# Supplementary note: sequential mutations in a nanobody against a DUF695 domain-containing protein

The target is a DUF695 domain-containing protein from Hyphomicrobiales, and the binder is a nanobody of 115 residues. Every structure and every binding effect described here comes from computation, not from experiment. Both chains are numbered sequentially from their first residue.

Target sequence: MRRKGELSRAAIDHGWPFQVALPTEDERGERLRFDRDAERFCRGLHLSLAPRQHHVCRDDKWWTIYCFAEAEHAERFRKAFDGVPFDPRERGKGRSWMKWEASPKHRGP

Starting nanobody sequence: EVQLVESGGGLVQTGDSLRLSCAASGSTSEILIMAWFRQAPGKQRELVARVFLSGYKRYADFAKVRFTISRDTAKQTVYLQMSSLRPEDTAVYYCAVLNYVGEYWGQGTQVTVSS

A model of the two together, with the target as the first chain:
Amino acid sequence: MRRKGELSRAAIDHGWPFQVALPTEDERGERLRFDRDAERFCRGLHLSLAPRQHHVCRDDKWWTIYCFAEAEHAERFRKAFDGVPFDPRERGKGRSWMKWEASPKHRGP
Amino acid sequence: EVQLVESGGGLVQTGDSLRLSCAASGSTSEILIMAWFRQAPGKQRELVARVFLSGYKRYADFAKVRFTISRDTAKQTVYLQMSSLRPEDTAVYYCAVLNYVGEYWGQGTQVTVSS
Repeated sequence: MRRKGELSRAAIDHGWPFQVALPTEDERGERLRFDRDAERFCRGLHLSLAPRQHHVCRDDKWWTIYCFAEAEHAERFRKAFDGVPFDPRERGKGRSWMKWEASPKHRGP
Repeated sequence: EVQLVESGGGLVQTGDSLRLSCAASGSTSEILIMAWFRQAPGKQRELVARVFLSGYKRYADFAKVRFTISRDTAKQTVYLQMSSLRPEDTAVYYCAVLNYVGEYWGQGTQVTVSS
């Protein structure tokens, strides 16, 4: 490994731009089961999952962001876990970096 | 490679309960996910629930209260317990599984809930 410490958020967004948001499980036992199933799924199917996940908050709910280097891998994961696409540009700016800003859902001409 | 046999569908009345079963056979690798989907006339197929190998479960919002998914890994069988059935639950219910090779679907079983 060429760097010490964790990759930056920007480095993850650059190298793994295809991202999926899933609600973070509140209950520890369920969270551990989920983490195990997600790891098994990605490892067994050779998906290009980033080295670490990110967390964002929206409407007082925490979401875990799974980042992939390939779009088809992200879509495979999204379908299996009933996730939603996450656009890194929807993350808050500056000190709001952990907020998930809603897309302009009504934006479009 | 994977064959799915659904059973337990039928005609029931509003308020009734029904249990669907789906047995998987022929998988050459571990079945990671077993799931139920449904498709009502004129509507798109929609997820009802999934269960993962470790027992982790996911439900569609409409199913969270009235439906329970479970799996018996030894029998490679997935169940859907449906309670307090309503006419809007009328649909063909499909079993689906995912292993390391691919995604497989059953033929569907009809559930009809009368007023």

## The target site

The site lies mostly on helices of the target, with Glu25 and Asp82 in loops. It mixes greasy residues (Phe34, Phe41, Leu45, Ala80, Phe81) with charged ones (Glu25, Glu30, Arg33, Asp37, Arg40, Lys79, Asp82). The starting nanobody meets it with all three CDRs. Each variant below is compared with the parent, the best-predicted design at that point.

## R50E, S54L and L98P

This variant changes Arg50 and Ser54 in CDR2 and Leu98 in CDR3, and its predicted binding is essentially unchanged, so the parent stays. In the parent, Arg50 hydrogen-bonds to the backbone of target Lys79, Ser54 bonds to Arg33 and Asp37, and Leu98 packs against Phe41. Glu50 and Pro98 lose those contacts, while Leu54 lies against Arg36 and Asp37. New backbone hydrogen bonds from the binder's Leu53 and Gly55 to Asp37 may offset the losses.

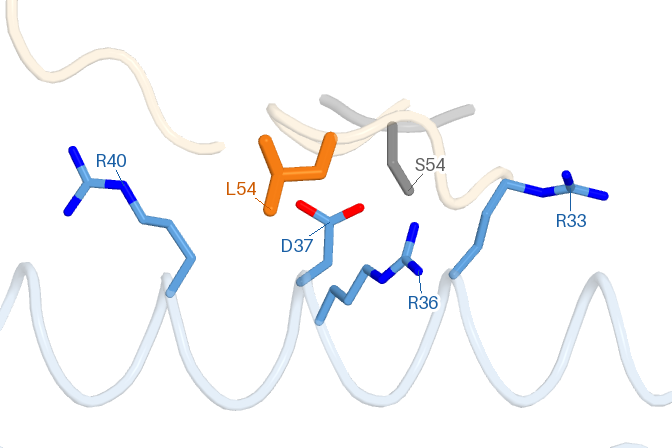
S54L, with the parent side chain in gray, the variant's in orange, and target residues Arg33, Arg36, Asp37 and Arg40 in blue. Here and below, any dashes link polar atoms that lie close in one sampled model; a bond that most other predictions lack is treated as absent in the text.

## R50V

With the single CDR2 mutation R50V, the variant comes out far behind in the prediction and is set aside. The model no longer places the binder reliably. Valine's side chain cannot replace arginine's hydrogen bond to the Lys79 backbone, but that is only part of an explanation: Glu50 loses the same bond in the previous variant without a predicted loss.

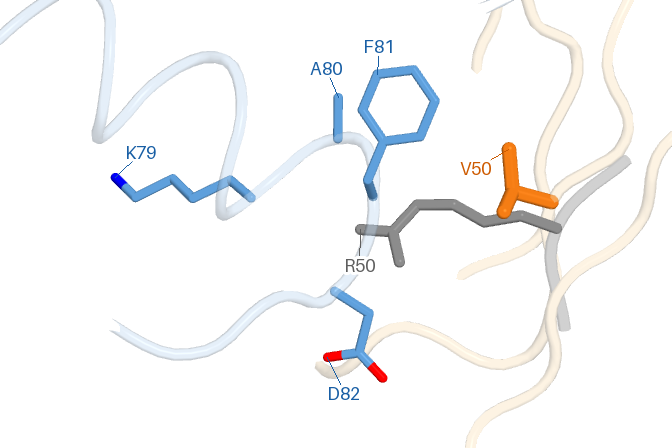
R50V near target residues Lys79, Ala80, Phe81 and Asp82.

## R58K and Y100G

Here R58K in CDR2 joins Y100G in CDR3. The pair is predicted to be advantageous, and both mutations pass into the new parent. Lys58 now packs against target Asp82, where opposite charges plausibly help. Gly100 gives up most of Tyr100's packing on Gly44 and Leu45, yet the binder's Leu32 gains contact with Gly44 and Ile33 moves from Ala80 to Phe41. The two mutations cannot be credited separately.

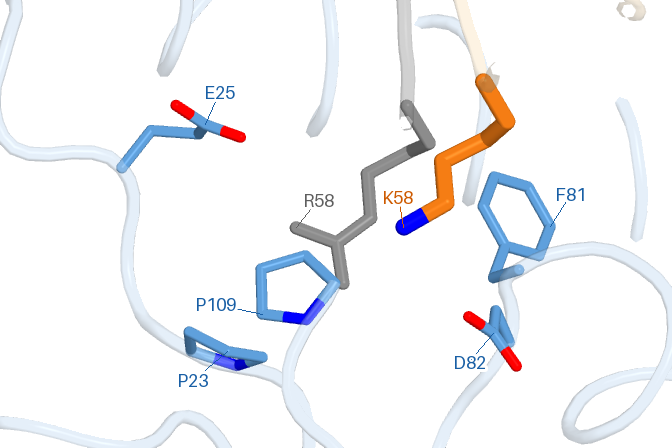
R58K near target residues Pro23, Glu25, Phe81, Asp82 and Pro109.

## Y56N, L98F and G100Y

One CDR2 mutation, Y56N, is combined with L98F and G100Y in CDR3. A large predicted loss follows, and the parent is kept. Tyr56 had packed against target Phe34, Asp37 and Phe81, and Leu98 against Phe41; the variant has no trustworthy placement to compare. Asparagine is smaller and more polar than tyrosine, a likely handicap beside two phenylalanines, though the blame cannot be assigned to one change.

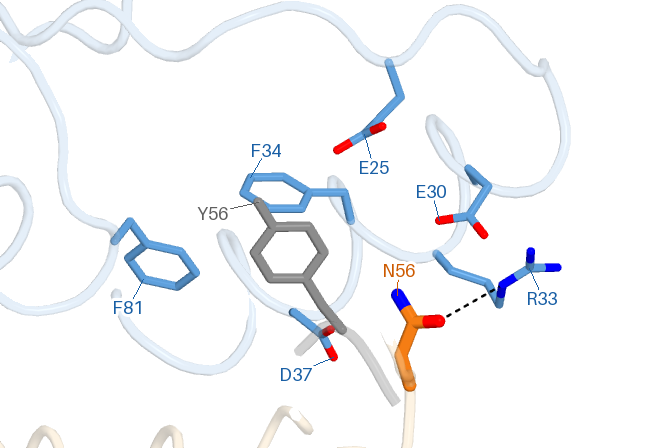
Y56N near target residues Glu25, Glu30, Arg33, Phe34, Asp37 and Phe81.

## L32Y, F52Y and N99D

L32Y in CDR1, F52Y in CDR2 and N99D in CDR3 together come out ahead in the prediction, and all three are carried forward. Tyr32 reaches target Arg40 and Phe41 while keeping Leu45, and Tyr52 adds Phe34 to the Asp37 and Phe81 contacts of Phe52. Asp99 makes a backbone hydrogen bond to Arg76. Wider aromatic packing probably contributes, but no single mutation can claim the gain.

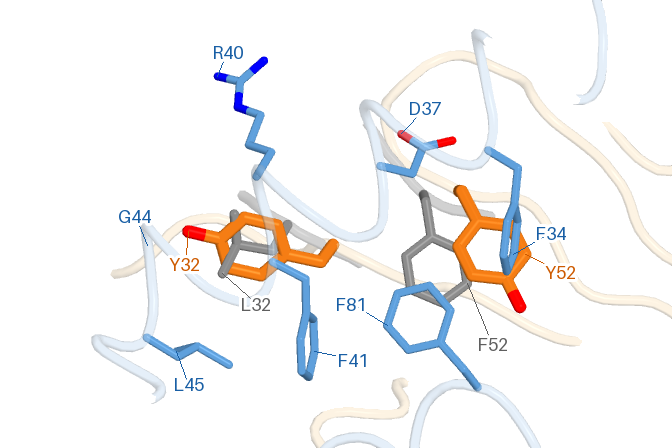
L32Y and F52Y near target residues Phe34, Asp37, Arg40, Phe41, Gly44, Leu45 and Phe81.

## L53I and S54D

This variant alters two neighbors in CDR2, L53I and S54D. It is predicted to be strongly damaging, and the parent remains. Leu53 makes only light contact with target Asp37 and Arg40, whereas Ser54 hydrogen-bonds to Asp37 through both side chain and backbone. Asp54 would bring a negative charge to the negative Asp37, a probable source of repulsion. The modelled pose is too uncertain to show this, and the share due to L53I is unknown.

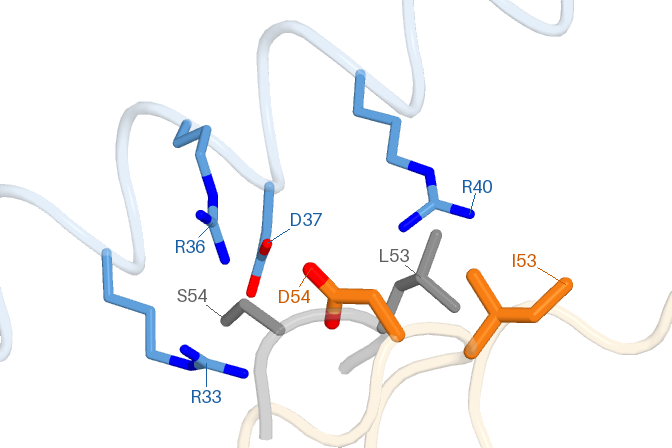
L53I and S54D near target residues Arg33, Arg36, Asp37 and Arg40.

## E30Q, Y52S and L53F

E30Q, at the edge of CDR1, is tried with Y52S and L53F in CDR2. Predicted binding is greatly reduced, and none of the three is kept. The binder's Glu30 has no lasting contact in the parent, but Tyr52 packs on target Phe34, Asp37 and Phe81. Serine is too small to cover that surface, which may explain much of the loss. No dependable pose emerges, and the effect of L53F stays unresolved.

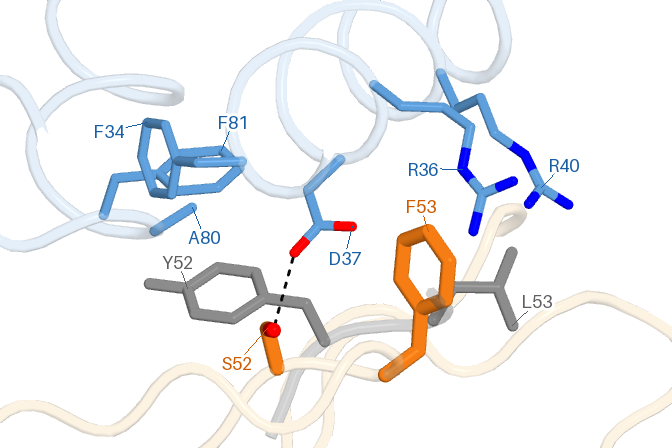
Y52S and L53F near target residues Phe34, Arg36, Asp37, Arg40, Ala80 and Phe81.

## L53Y and Y56E

In CDR2, L53Y is paired with Y56E. The variant falls far behind the parent in the prediction and is dropped. Tyr56 hydrogen-bonds to target Glu25 and also packs on Glu30 and Phe34. Glu56 would place a negative charge near two target glutamates, so repulsion is a reasonable suspect. With the binder's placement uncertain and Leu53 changed as well, the cause is not isolated.

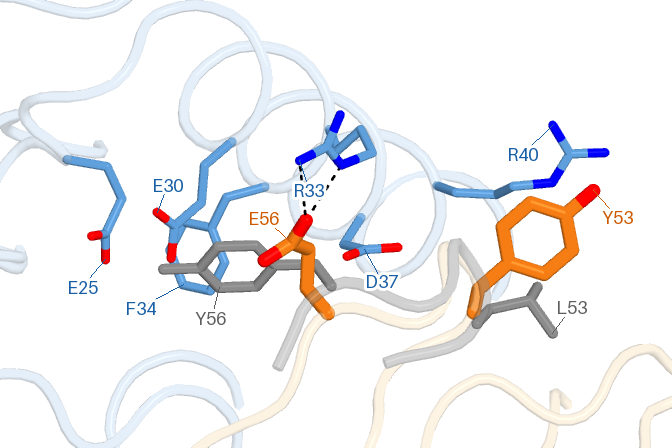
L53Y and Y56E near target residues Glu25, Glu30, Arg33, Phe34, Asp37 and Arg40.

## Y32D and I33M

Two adjacent CDR1 residues change, through Y32D and I33M. The result is a large predicted loss, with the parent retained. Tyr32 packs on target Arg40, Phe41 and Leu45, and Ile33 on Phe41, Ala80 and Phe81. Aspartate lacks the aromatic surface to cover Phe41 and Leu45, which may outweigh any attraction to Arg40. The model offers no reliable pose, so I33M's part remains open.

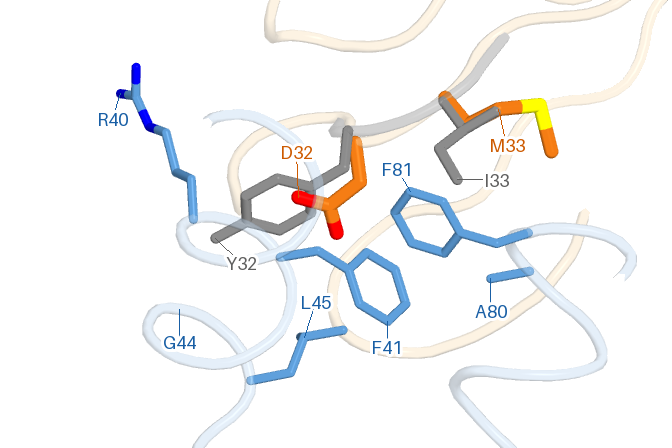
Y32D and I33M, laid onto the parent's pose, near target residues Arg40, Phe41, Gly44, Leu45, Ala80 and Phe81.

## I33V

I33V acts alone in CDR1. It is predicted to reduce binding, and Ile33 stays. Valine still touches target Phe41 and Ala80, but only lightly, and the packing on Phe81 disappears. Valine is slightly smaller than isoleucine, so lost greasy contact is the likely reason.

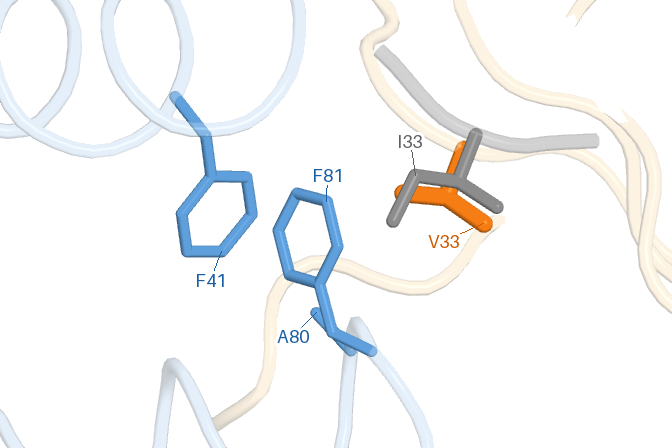
I33V near target residues Phe41, Ala80 and Phe81.

## Y52H, Y56A and D99Q

Y52H and Y56A in CDR2 accompany D99Q in CDR3. This variant is predicted to be severely damaging and does not replace the parent. At stake are Tyr52's packing on target Phe34, Asp37 and Phe81, Tyr56's contacts with Glu25, Glu30 and Phe34, and Asp99's backbone bond to Arg76. Alanine removes most of Tyr56's surface, a plausible weakness, but no confident arrangement is modelled and the three effects cannot be separated.

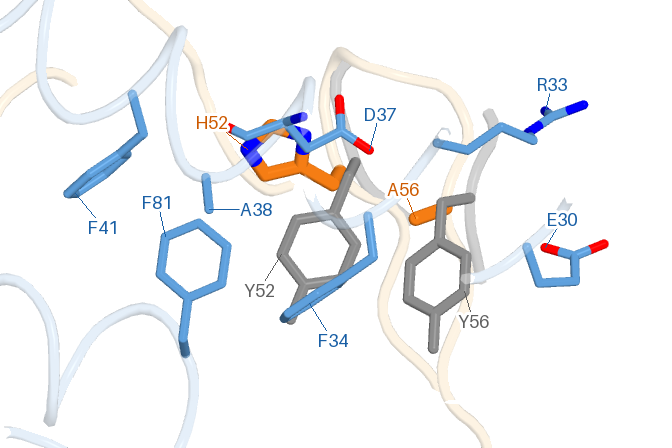
Y52H and Y56A, laid onto the parent's pose, near target residues Glu30, Arg33, Phe34, Asp37, Ala38, Phe41 and Phe81.

## Y56V

The sole mutation is Y56V in CDR2. It brings a predicted gain, and Val56 enters the new parent. The hydrogen bond to target Glu25 is lost, but Val56 still packs on Glu30 and Phe34 and adds Arg33. The binder's Lys58 now forms a salt bridge with Glu25 and packs on Phe34. That charge pairing may more than repay the lost bond.

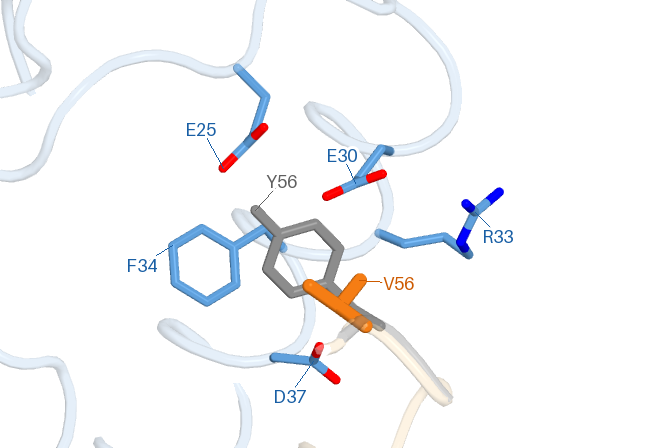
Y56V near target residues Glu25, Glu30, Arg33, Phe34 and Asp37.

## L98T

L98T, a single CDR3 mutation, comes out behind in the prediction, leaving the parent in place. Leu98's light contact with target Phe41 vanishes, as do Tyr32's packing on Leu45 and Ile33's on Phe41. A new backbone hydrogen bond from Gly100 to Arg76 does not compensate. Threonine is more polar than leucine, which probably suits Phe41 less well.

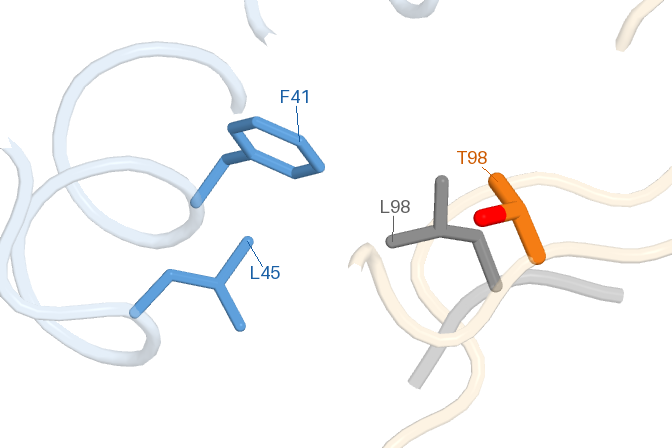
L98T near target residues Phe41 and Leu45.

## V101L

V101L, near the end of CDR3, leaves predicted binding about unchanged, and the parent keeps Val101. Valine has no lasting target contact there; the larger leucine packs on Arg76. That extra contact brings no visible benefit, and the contacts do not say why.

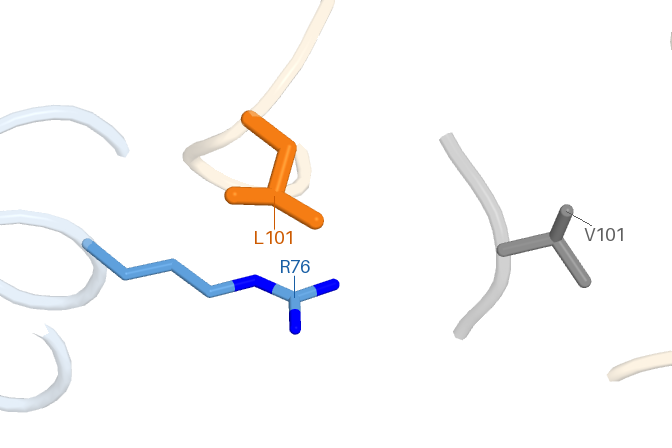
V101L near target residue Arg76, with the parent binder laid onto the variant's pose.

## E30D, V56S and D99W

E30D by CDR1, V56S in CDR2 and D99W in CDR3 are combined. Predicted binding drops sharply, and all three are discarded. The binder's Glu30 loses its salt bridge to target Arg40 on becoming the shorter aspartate, and Lys58 loses its own to Glu25. Ser56 exchanges packing on Glu30, Arg33 and Phe34 for a hydrogen bond to Asp37. Trp99 gains Phe41, Lys79 and Ala80, evidently not enough. The lost charge pairs may matter, but the mutations are not isolated.

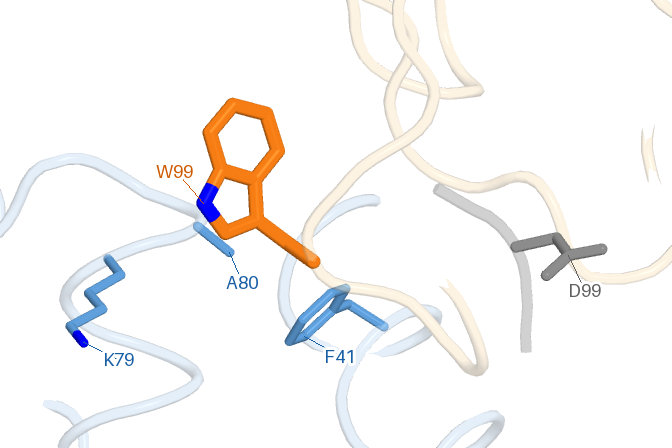
D99W near target residues Phe41, Lys79 and Ala80, with the parent binder laid onto the variant's pose.

## L98I

L98I is a lone CDR3 mutation between side chains of equal size. It is predicted to be advantageous, and Ile98 joins the parent. Where leucine only grazes target Phe41, isoleucine packs against it. Tyr32 also gains Gly44, and Lys58 a salt bridge with the target's Glu30. The difference in side-chain shape presumably favors the firmer contact.

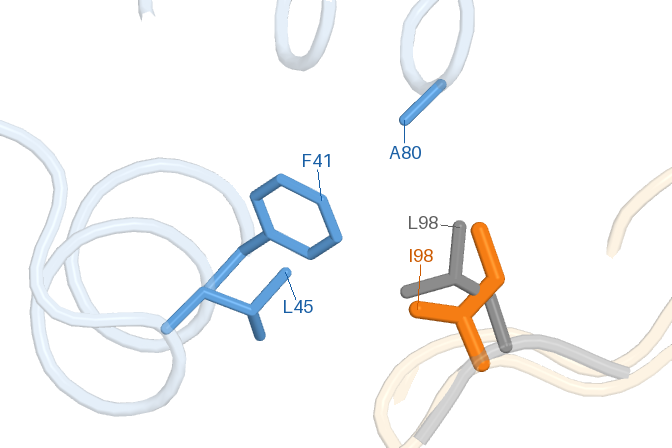
L98I near target residues Phe41, Leu45 and Ala80.

## I98A

I98A trims the same CDR3 position. Predicted binding is reduced, and Ile98 is retained. Alanine is too small to keep the packing on target Phe41, the likeliest reason for the loss; the salt bridge between Lys58 and the target's Glu30 goes too.

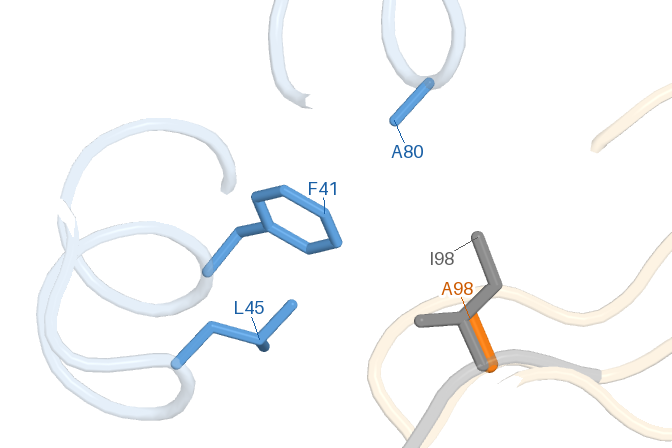
I98A near target residues Phe41, Leu45 and Ala80.

## Y32Q and I33S

Y32Q and I33S change neighboring CDR1 residues to polar ones. The variant is far behind in the prediction, so the parent stands. Gln32 keeps target Phe41 but loses Arg40, Gly44 and Leu45, and Ser33 loses both Phe41 and Ala80. A salt bridge from the binder's Glu30 to Arg40 appears, while hydrogen bonds from Arg50 and Tyr52 to the target backbone disappear. Less greasy surface probably hurts, though the two mutations share the result.

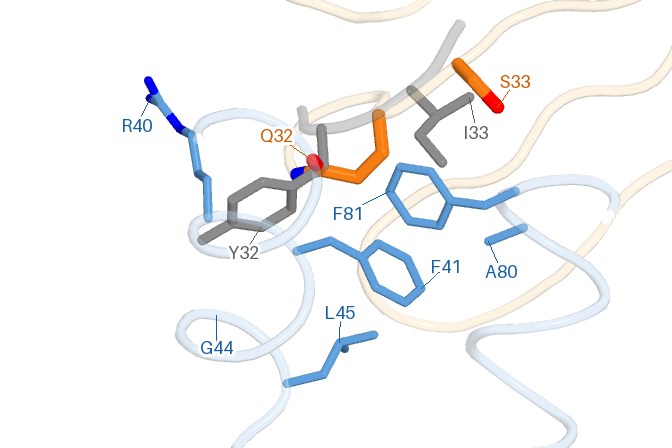
Y32Q and I33S near target residues Arg40, Phe41, Gly44, Leu45, Ala80 and Phe81.

## The final design

The best-predicted design is the parent left after the last comparison. It differs from the start by L32Y, F52Y, Y56V, R58K, L98I, N99D and Y100G, and is predicted to bind far better. Whether it binds in reality is unknown.

Final nanobody sequence: EVQLVESGGGLVQTGDSLRLSCAASGSTSEIYIMAWFRQAPGKQRELVARVYLSGVKKYADFAKVRFTISRDTAKQTVYLQMSSLRPEDTAVYYCAVIDGVGEYWGQGTQVTVSS

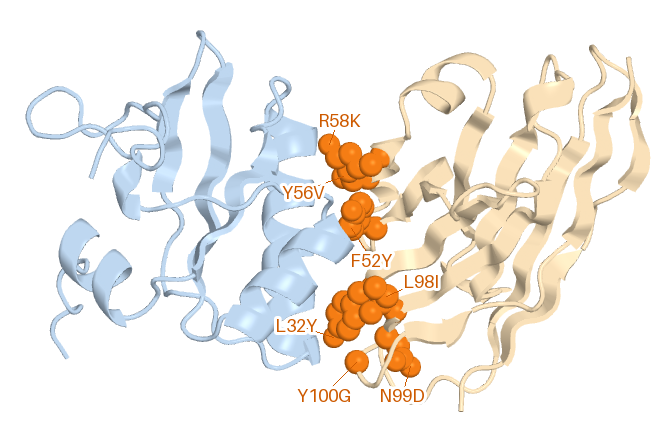
The final complex, with the target in pale blue, the binder in pale orange, and side chains that differ from the start as orange spheres.

## What this target wants from a binder

The predictions favor greasy side chains around target Phe41: isoleucine at 33, where valine alone is worse, and isoleucine at 98, ahead of leucine, threonine and alanine. Tyrosine at 32 and an aromatic at 52 look favorable, although every change there came in company. In CDR2, valine at 56 outperforms tyrosine, and lysine at 58 can pair with target Glu25 and Glu30. Arginine at 50 is worth keeping, since valine alone is strongly damaging, though glutamate was tolerated within a triple mutation.

Serine at 54 suits Asp37, but leucine was also tolerated in that triple. Leucine at 53 is the cautious choice, as every replacement sat in a failing combination. The predictions advise against polar or acidic residues at 32 and 33, and added negative charge at 54 or 56, near the target's own acids; these warnings rest on combined mutations. Position 101 appears indifferent to leucine, and the separate roles of 99 and 100 remain unsettled.